# Nanobody variants against L-dopachrome isomerase

Target, L-dopachrome isomerase from Spiruromorpha: MPLITLASNVLASGFPTDFSVQFTKLMAELLGKPISRITLLVTPSAQLSRGATQDPTCLIVIKSIGSFSADKNIKYSGSISEFIKKTLNIDPAYCIIHFLDLNPEDIGCNGTTMKELMKK

Starting nanobody, numbered sequentially: EVQLVESGGGVVQPGRSLRLSCAASGFDFVFSILHWVRQAPGKGLEWIGNIIFGGGTDYNPSLKSLVTISRDDSTNTLYLQMNSLRAEDTAIYYCARGGVDHENLNFPYWGKGTLVTVSS

Predicted starting complex, target first:
Amino acid sequence: MPLITLASNVLASGFPTDFSVQFTKLMAELLGKPISRITLLVTPSAQLSRGATQDPTCLIVIKSIGSFSADKNIKYSGSISEFIKKTLNIDPAYCIIHFLDLNPEDIGCNGTTMKELMKK
Amino acid sequence: EVQLVESGGGVVQPGRSLRLSCAASGFDFVFSILHWVRQAPGKGLEWIGNIIFGGGTDYNPSLKSLVTISRDDSTNTLYLQMNSLRAEDTAIYYCARGGVDHENLNFPYWGKGTLVTVSS
């Protein structure tokens, strides 16, 4: 169950209308997870800076179960940065991504945990 | 319905070049991660490489100098260019759709394959 947040100082008007849907599709393909399992929060118009500048920036936190490794994260960062450049006109040097591995017992859903829901 | 259909196989002389095609339908081609895989007679599957959103490619190190993967998003077509073909390149060539992870070759969607025979 990927849990994704994206904050940017790009104004809401600078986001394509379908941004959340298209970014969710990209993330599903990259992580190899069903679209229905992805939860995405987008915060446009955020008070966000990098290097004490107001340059266009985004900060992305991607939390997922068993998706991350050094080699995979390089590929994720490359593909995500390209998407963000094309959609938000943000330089890849200002597309900052934090990959966080999750334990299923630390995720609540449907009144229980993902660990309990993953039992068959 | 997800469909992947390989074409362009046949008999080719050693030292020649060949381009294979994979026609895709039933999914969002632009965001998909697409792979080429081959199986020589009596051998296991060998991952050739992949292409991701934005055109980034990754290759099996042993094949990197001999192959090029490309895509045409306007025709939903994946390509494999092979150069300097050798008898050991005789195989069934598959296209596949899946996640970034290729270590187990456990992709959910595969084409039926196209046979390439390198023979004098």

All structures and effects here came from computational prediction, not measurement, and real binding may differ.

## Mutant 1

Swapping aspartate 101 to tyrosine in CDR3 left the nanobody's predicted hold far looser than at the start. Asp101 had packed against target Lys72 and formed a salt bridge with it. The mutant could not be placed reliably, perhaps because a bulky, neutral ring cannot replace that charge pair. The starting design remained the running best.

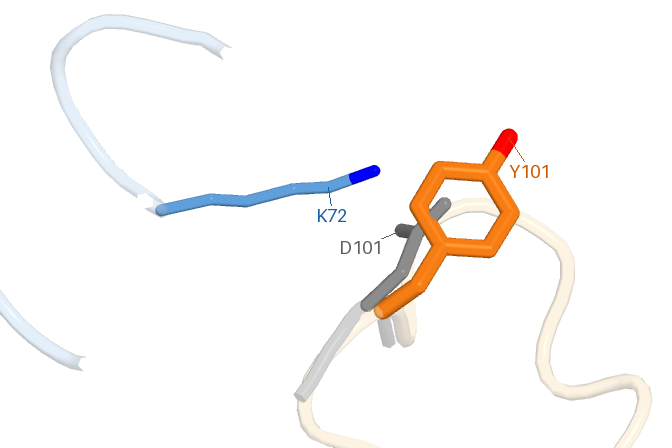
Aspartate 101 to tyrosine, overlaid on the earlier pose near target Lys72, with the old side chain gray, the new orange and target residues blue. Here and below, any dashes link polar atoms that lie close in one sampled model; the text follows the consensus of the predictions, so the two can differ.

## Mutant 2

Following phenylalanine 31 to leucine in CDR1 and phenylalanine 53 to tyrosine in CDR2, predicted binding was enhanced. Leu31 kept target Lys25 and Leu26 but lost Gln22 and Phe83, and binder Asp28 lost its salt bridge to Lys25. Tyr53 retained the packing on target Leu26, Glu82 and Phe83 and added a backbone hydrogen bond to Ser79. That bond may have outweighed the losses, though neither swap was tested alone. Both were carried forward.

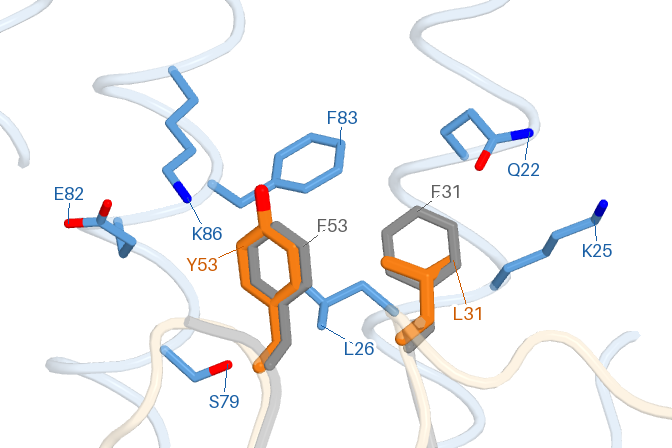
Phenylalanine 31 to leucine and phenylalanine 53 to tyrosine, with target Lys25, Leu26, Ser79 and Phe83.

## Mutant 3

For leucine 31 to isoleucine with arginine 97 to glutamate, the predicted verdict was a severely impaired binder. Leu31 had rested on target Lys25 and Leu26, while Arg97 in CDR3 had paired with target Glu29. No dependable pose emerged. Repulsion between the glutamates was a plausible cause, but isoleucine's branching could have contributed. Both swaps were dropped.

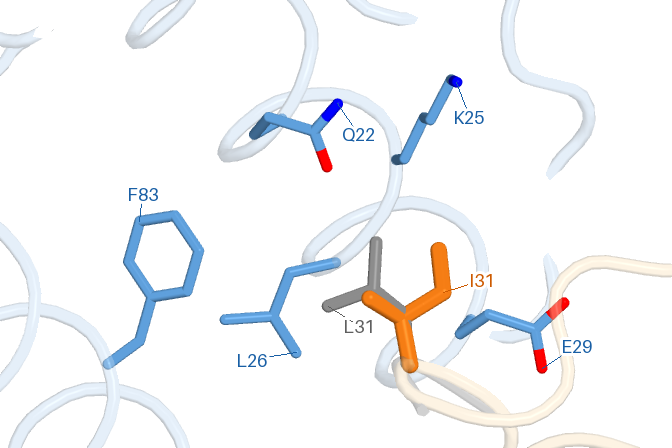
Leucine 31 to isoleucine, with target Gln22, Lys25, Leu26 and Phe83.

## Mutant 4

With glycine 56 to isoleucine in CDR2, the modelled complex seemed more tightly bound. Glycine had made no lasting contact, whereas Ile56 lay against target Gly78 and Ser79. Such small helix residues probably left room for a nonpolar side chain to cover them. The swap joined the running best.

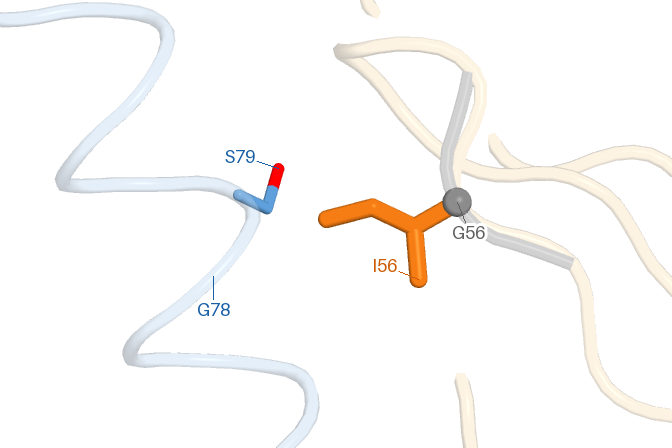
Glycine 56 to isoleucine, with target Gly78 and Ser79.

## Mutant 5

Introduced into CDR3, glycine 99 to leucine was roughly neutral for predicted binding. Gly99 had only grazed target Glu29. Leu99 reached Gly32 in a target loop, but binder Val100 lost contact with target Leu30, so gain and loss may have cancelled. The swap was not kept.

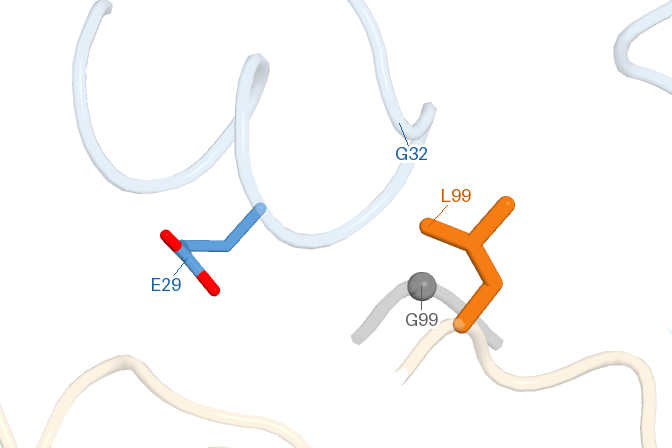
Glycine 99 to leucine, with target Glu29 and Gly32.

## Mutant 6

Aspartate 28 to glutamate and serine 32 to alanine, both in CDR1, left the predicted hold about as it was. Asp28 had only brushed target Gln22 and Lys25; the longer Glu28 hydrogen-bonded to the first and formed a salt bridge with the second. Binder position 32 still skimmed target Glu29, against which binder Ile33 now packed. The added contacts brought no evident benefit, and the running best stood.

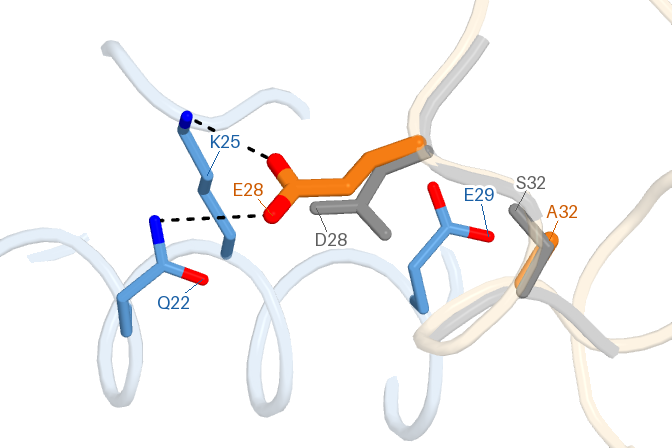
Aspartate 28 to glutamate and serine 32 to alanine, with target Gln22, Lys25 and Glu29.

## Mutant 7

Following leucine 31 to phenylalanine and isoleucine 52 to leucine, predicted binding was greatly enhanced. The restored ring regained target Gln22 and Phe83 alongside Lys25 and Leu26. Leu52 in CDR2 kept target Lys75 and Ser79 and added Leu30, while binder Val100 traded target Leu30 for Lys72. Fuller coverage of the nonpolar helix faces likely helped, though each swap's share was unknown. Both were carried forward.

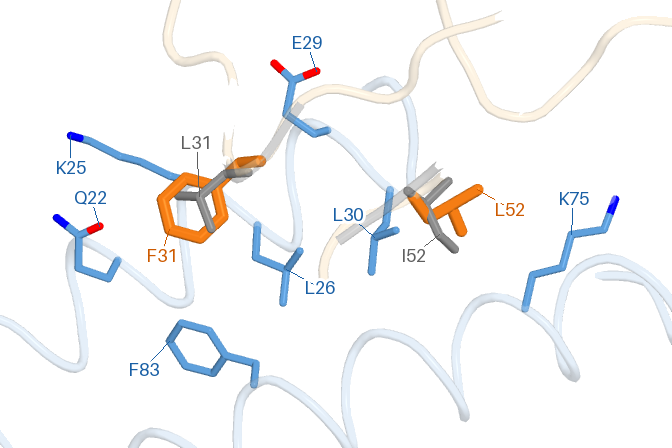
Leucine 31 to phenylalanine and isoleucine 52 to leucine, with target Gln22, Leu26, Leu30, Lys75 and Phe83.

## Mutant 8

For aspartate 28 to glycine with tyrosine 53 to glutamine, the computed verdict was a much poorer binder. In the running best Asp28 again had its salt bridge to target Lys25, which glycine removed. Gln53 kept target Leu26 and Phe83 and gained another hydrogen bond to Ser79, but lost Glu82. That bond apparently could not offset losing both a charge and a ring. Neither swap was kept.

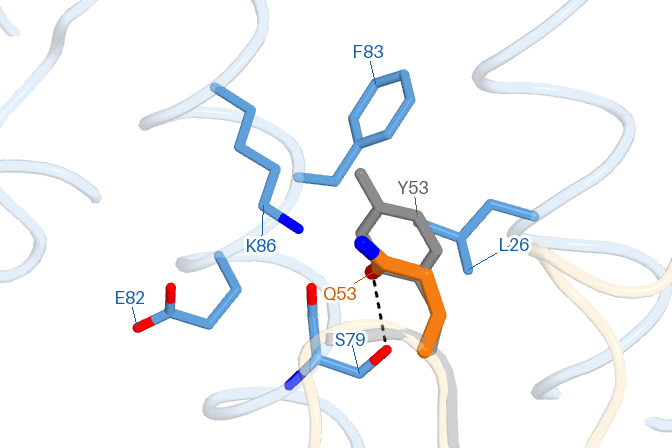
Tyrosine 53 to glutamine, with target Leu26, Ser79, Glu82 and Phe83.

## Mutant 9

With isoleucine 33 to valine in CDR1, the predicted complex seemed more tightly bound. Both side chains met target Leu30, but now binder Val100 also packed on that leucine and made a backbone-to-backbone hydrogen bond with it. Trimming the side chain may have let CDR3 settle closer. This became the running best.

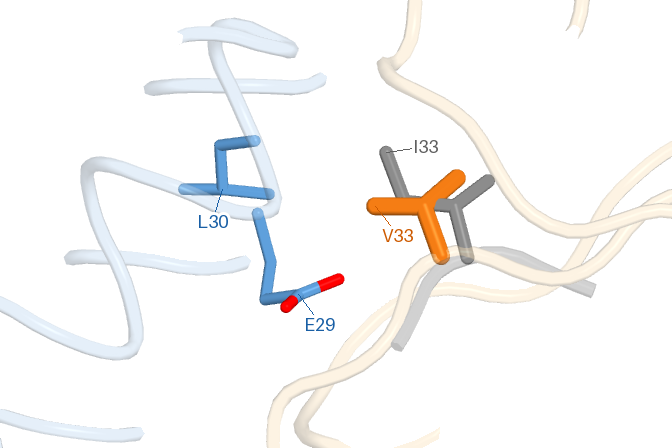
Isoleucine 33 to valine, with target Glu29 and Leu30.

## Mutant 10

Introduced alone, phenylalanine 31 to asparagine was a major setback for predicted binding. Asn31 held on to target Leu26 but lost Gln22, Lys25 and Phe83, and binder Asp28 lost its salt bridge. A small polar amide was presumably a poor cover for this broad patch. Phe31 stayed.

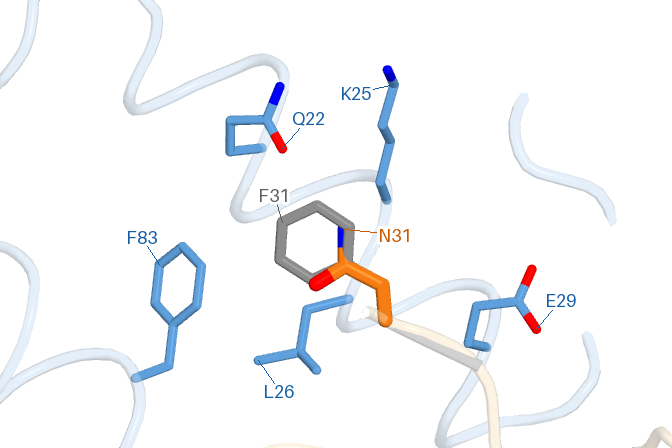
Phenylalanine 31 to asparagine, with target Gln22, Lys25, Leu26 and Phe83.

## Mutant 11

Serine 32 to alanine with arginine 97 to lysine left the expected hold essentially unchanged. Ala32, like serine, hardly met target Glu29, and Lys97 preserved the salt bridge to it. This suggested that positive charge mattered more at binder position 97 than exact shape. The running best stood.

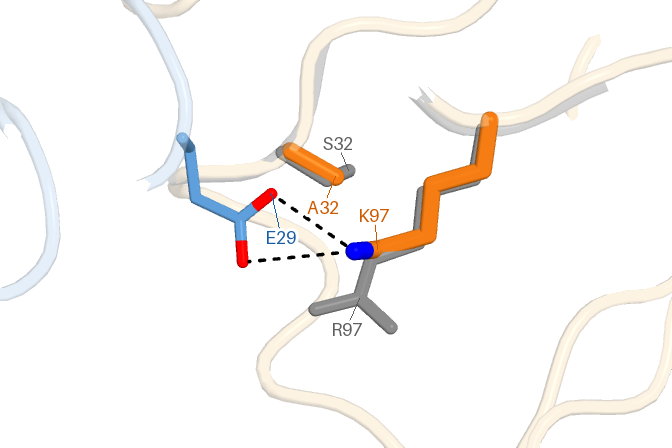
Serine 32 to alanine and arginine 97 to lysine, with target Glu29.

## Mutant 12

Following tyrosine 53 to valine and valine 100 to tyrosine, predicted binding was sharply reduced. The short Val53 lost target Glu82 and Phe83, while Tyr100 kept its backbone bond to target Leu30 but no longer packed there. Binder Phe31 also slipped off target Leu26. New contacts from binder Val33 and Thr57, to target Glu29 and Lys75 respectively, did not compensate. Either size change could have disturbed the nonpolar core, and both were dropped.

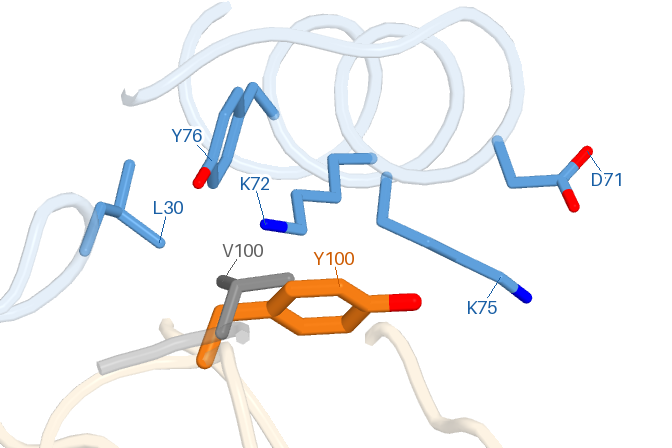
Valine 100 to tyrosine, with target Leu30, Lys72, Lys75 and Tyr76.

## Mutant 13

For glycine 98 to methionine in CDR3, the predicted verdict was an impaired binder. Both residues merely brushed target Glu29, so the contacts did not explain the result. The loop may have needed glycine's flexibility or small size. Gly98 stayed.

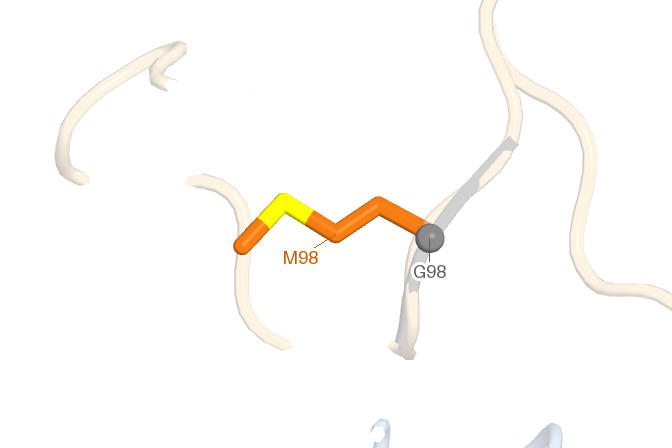
Glycine 98 to methionine, with no target residue near enough to draw.

## Mutant 14

With tyrosine 53 to leucine, the modelled complex seemed more loosely bound. Leu53 still met target Leu26, Glu82 and Phe83 and kept the backbone hydrogen bond to Ser79. No lost contact accounted for the decline, but a flat ring may have fitted this surface more closely. Tyr53 stayed.

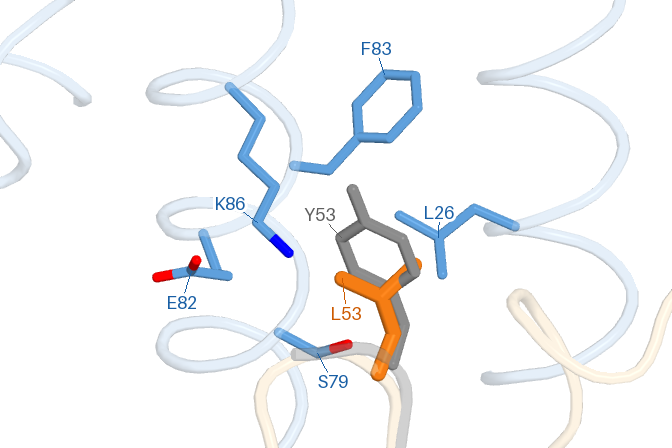
Tyrosine 53 to leucine, with target Leu26, Ser79, Glu82 and Phe83.

## Mutant 15

Introduced together, phenylalanine 29 to leucine and leucine 52 to isoleucine were a setback for predicted binding. Neither residue at binder position 29 consistently reached the target, and Ile52 kept target Leu30, Lys75 and Ser79. Binder Asp28 lost its salt bridge, hinting that Phe29 supported the shape of CDR1, although altered branching at position 52 could also have mattered. Neither swap was kept.

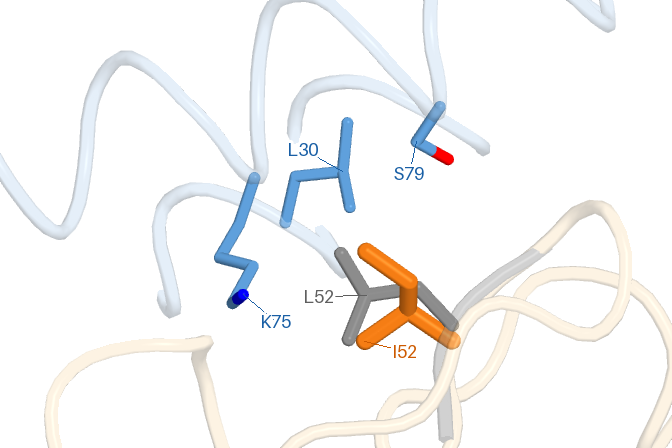
Leucine 52 to isoleucine, with target Leu30, Lys75 and Ser79.

## Mutant 16

Leucine 52 to histidine with aspartate 101 to glutamate left the predicted hold looser. His52 hydrogen-bonded to target Ser79 but lost Leu30, and binder Tyr53 replaced Ile56 in packing on that serine. Glu101 preserved the salt bridge to target Lys72. Lost nonpolar contact seemed the likelier cause, although the swaps were not separated. Both were dropped.

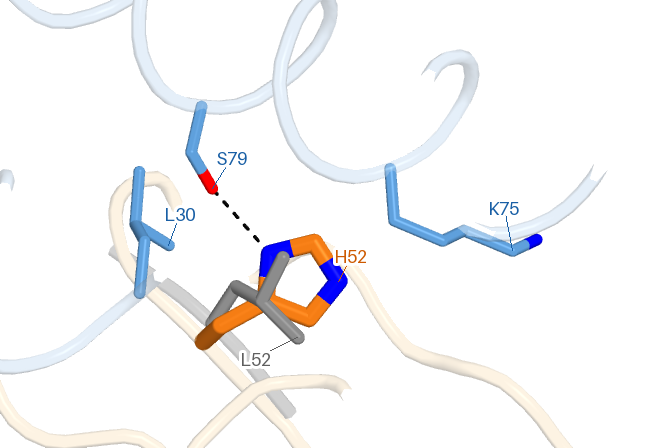
Leucine 52 to histidine, with target Leu30, Lys75 and Ser79.

## What the predictions favored

Mutant 9 was the best overall and was predicted to bind far better than the start. It carried isoleucine 33 to valine, isoleucine 52 to leucine, phenylalanine 53 to tyrosine and glycine 56 to isoleucine.

Final nanobody: EVQLVESGGGVVQPGRSLRLSCAASGFDFVFSVLHWVRQAPGKGLEWIGNILYGGITDYNPSLKSLVTISRDDSTNTLYLQMNSLRAEDTAIYYCARGGVDHENLNFPYWGKGTLVTVSS

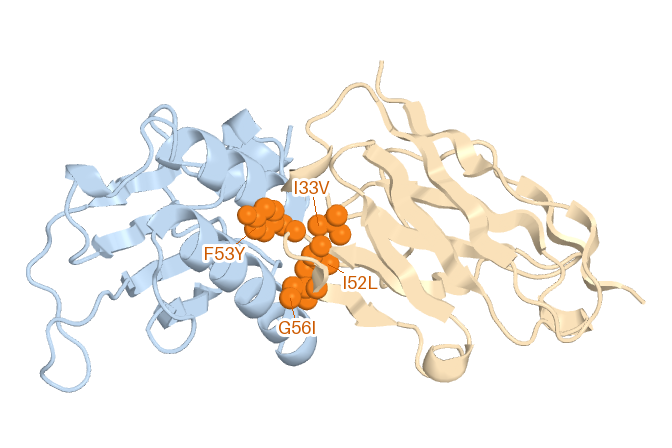
The final complex, with the target pale blue, the binder pale orange and side chains that differ from the start as orange spheres.

The predictions favored aromatic rings at binder positions 31 and 53, phenylalanine and tyrosine respectively, over target Leu26 and Phe83. Modest aliphatic side chains, binder Val33, Leu52 and Val100, surrounded target Leu30, while binder Ile56 covered target Gly78 and Ser79. Complementary charges framed this core: binder Asp28, Asp58 and Asp101 paired with target Lys25, Lys75 and Lys72, though Asp58 was never varied, and arginine or lysine at binder position 97 met target Glu29.

In the binder, the predictions argued against removing either ring, replacing Asp101 with a bulky neutral residue, or enlarging Gly98. Paired swaps gave less certain warnings against glycine at 28, a smaller residue at 29, a polar one at 52, a negative charge at 97 and a large ring at 100.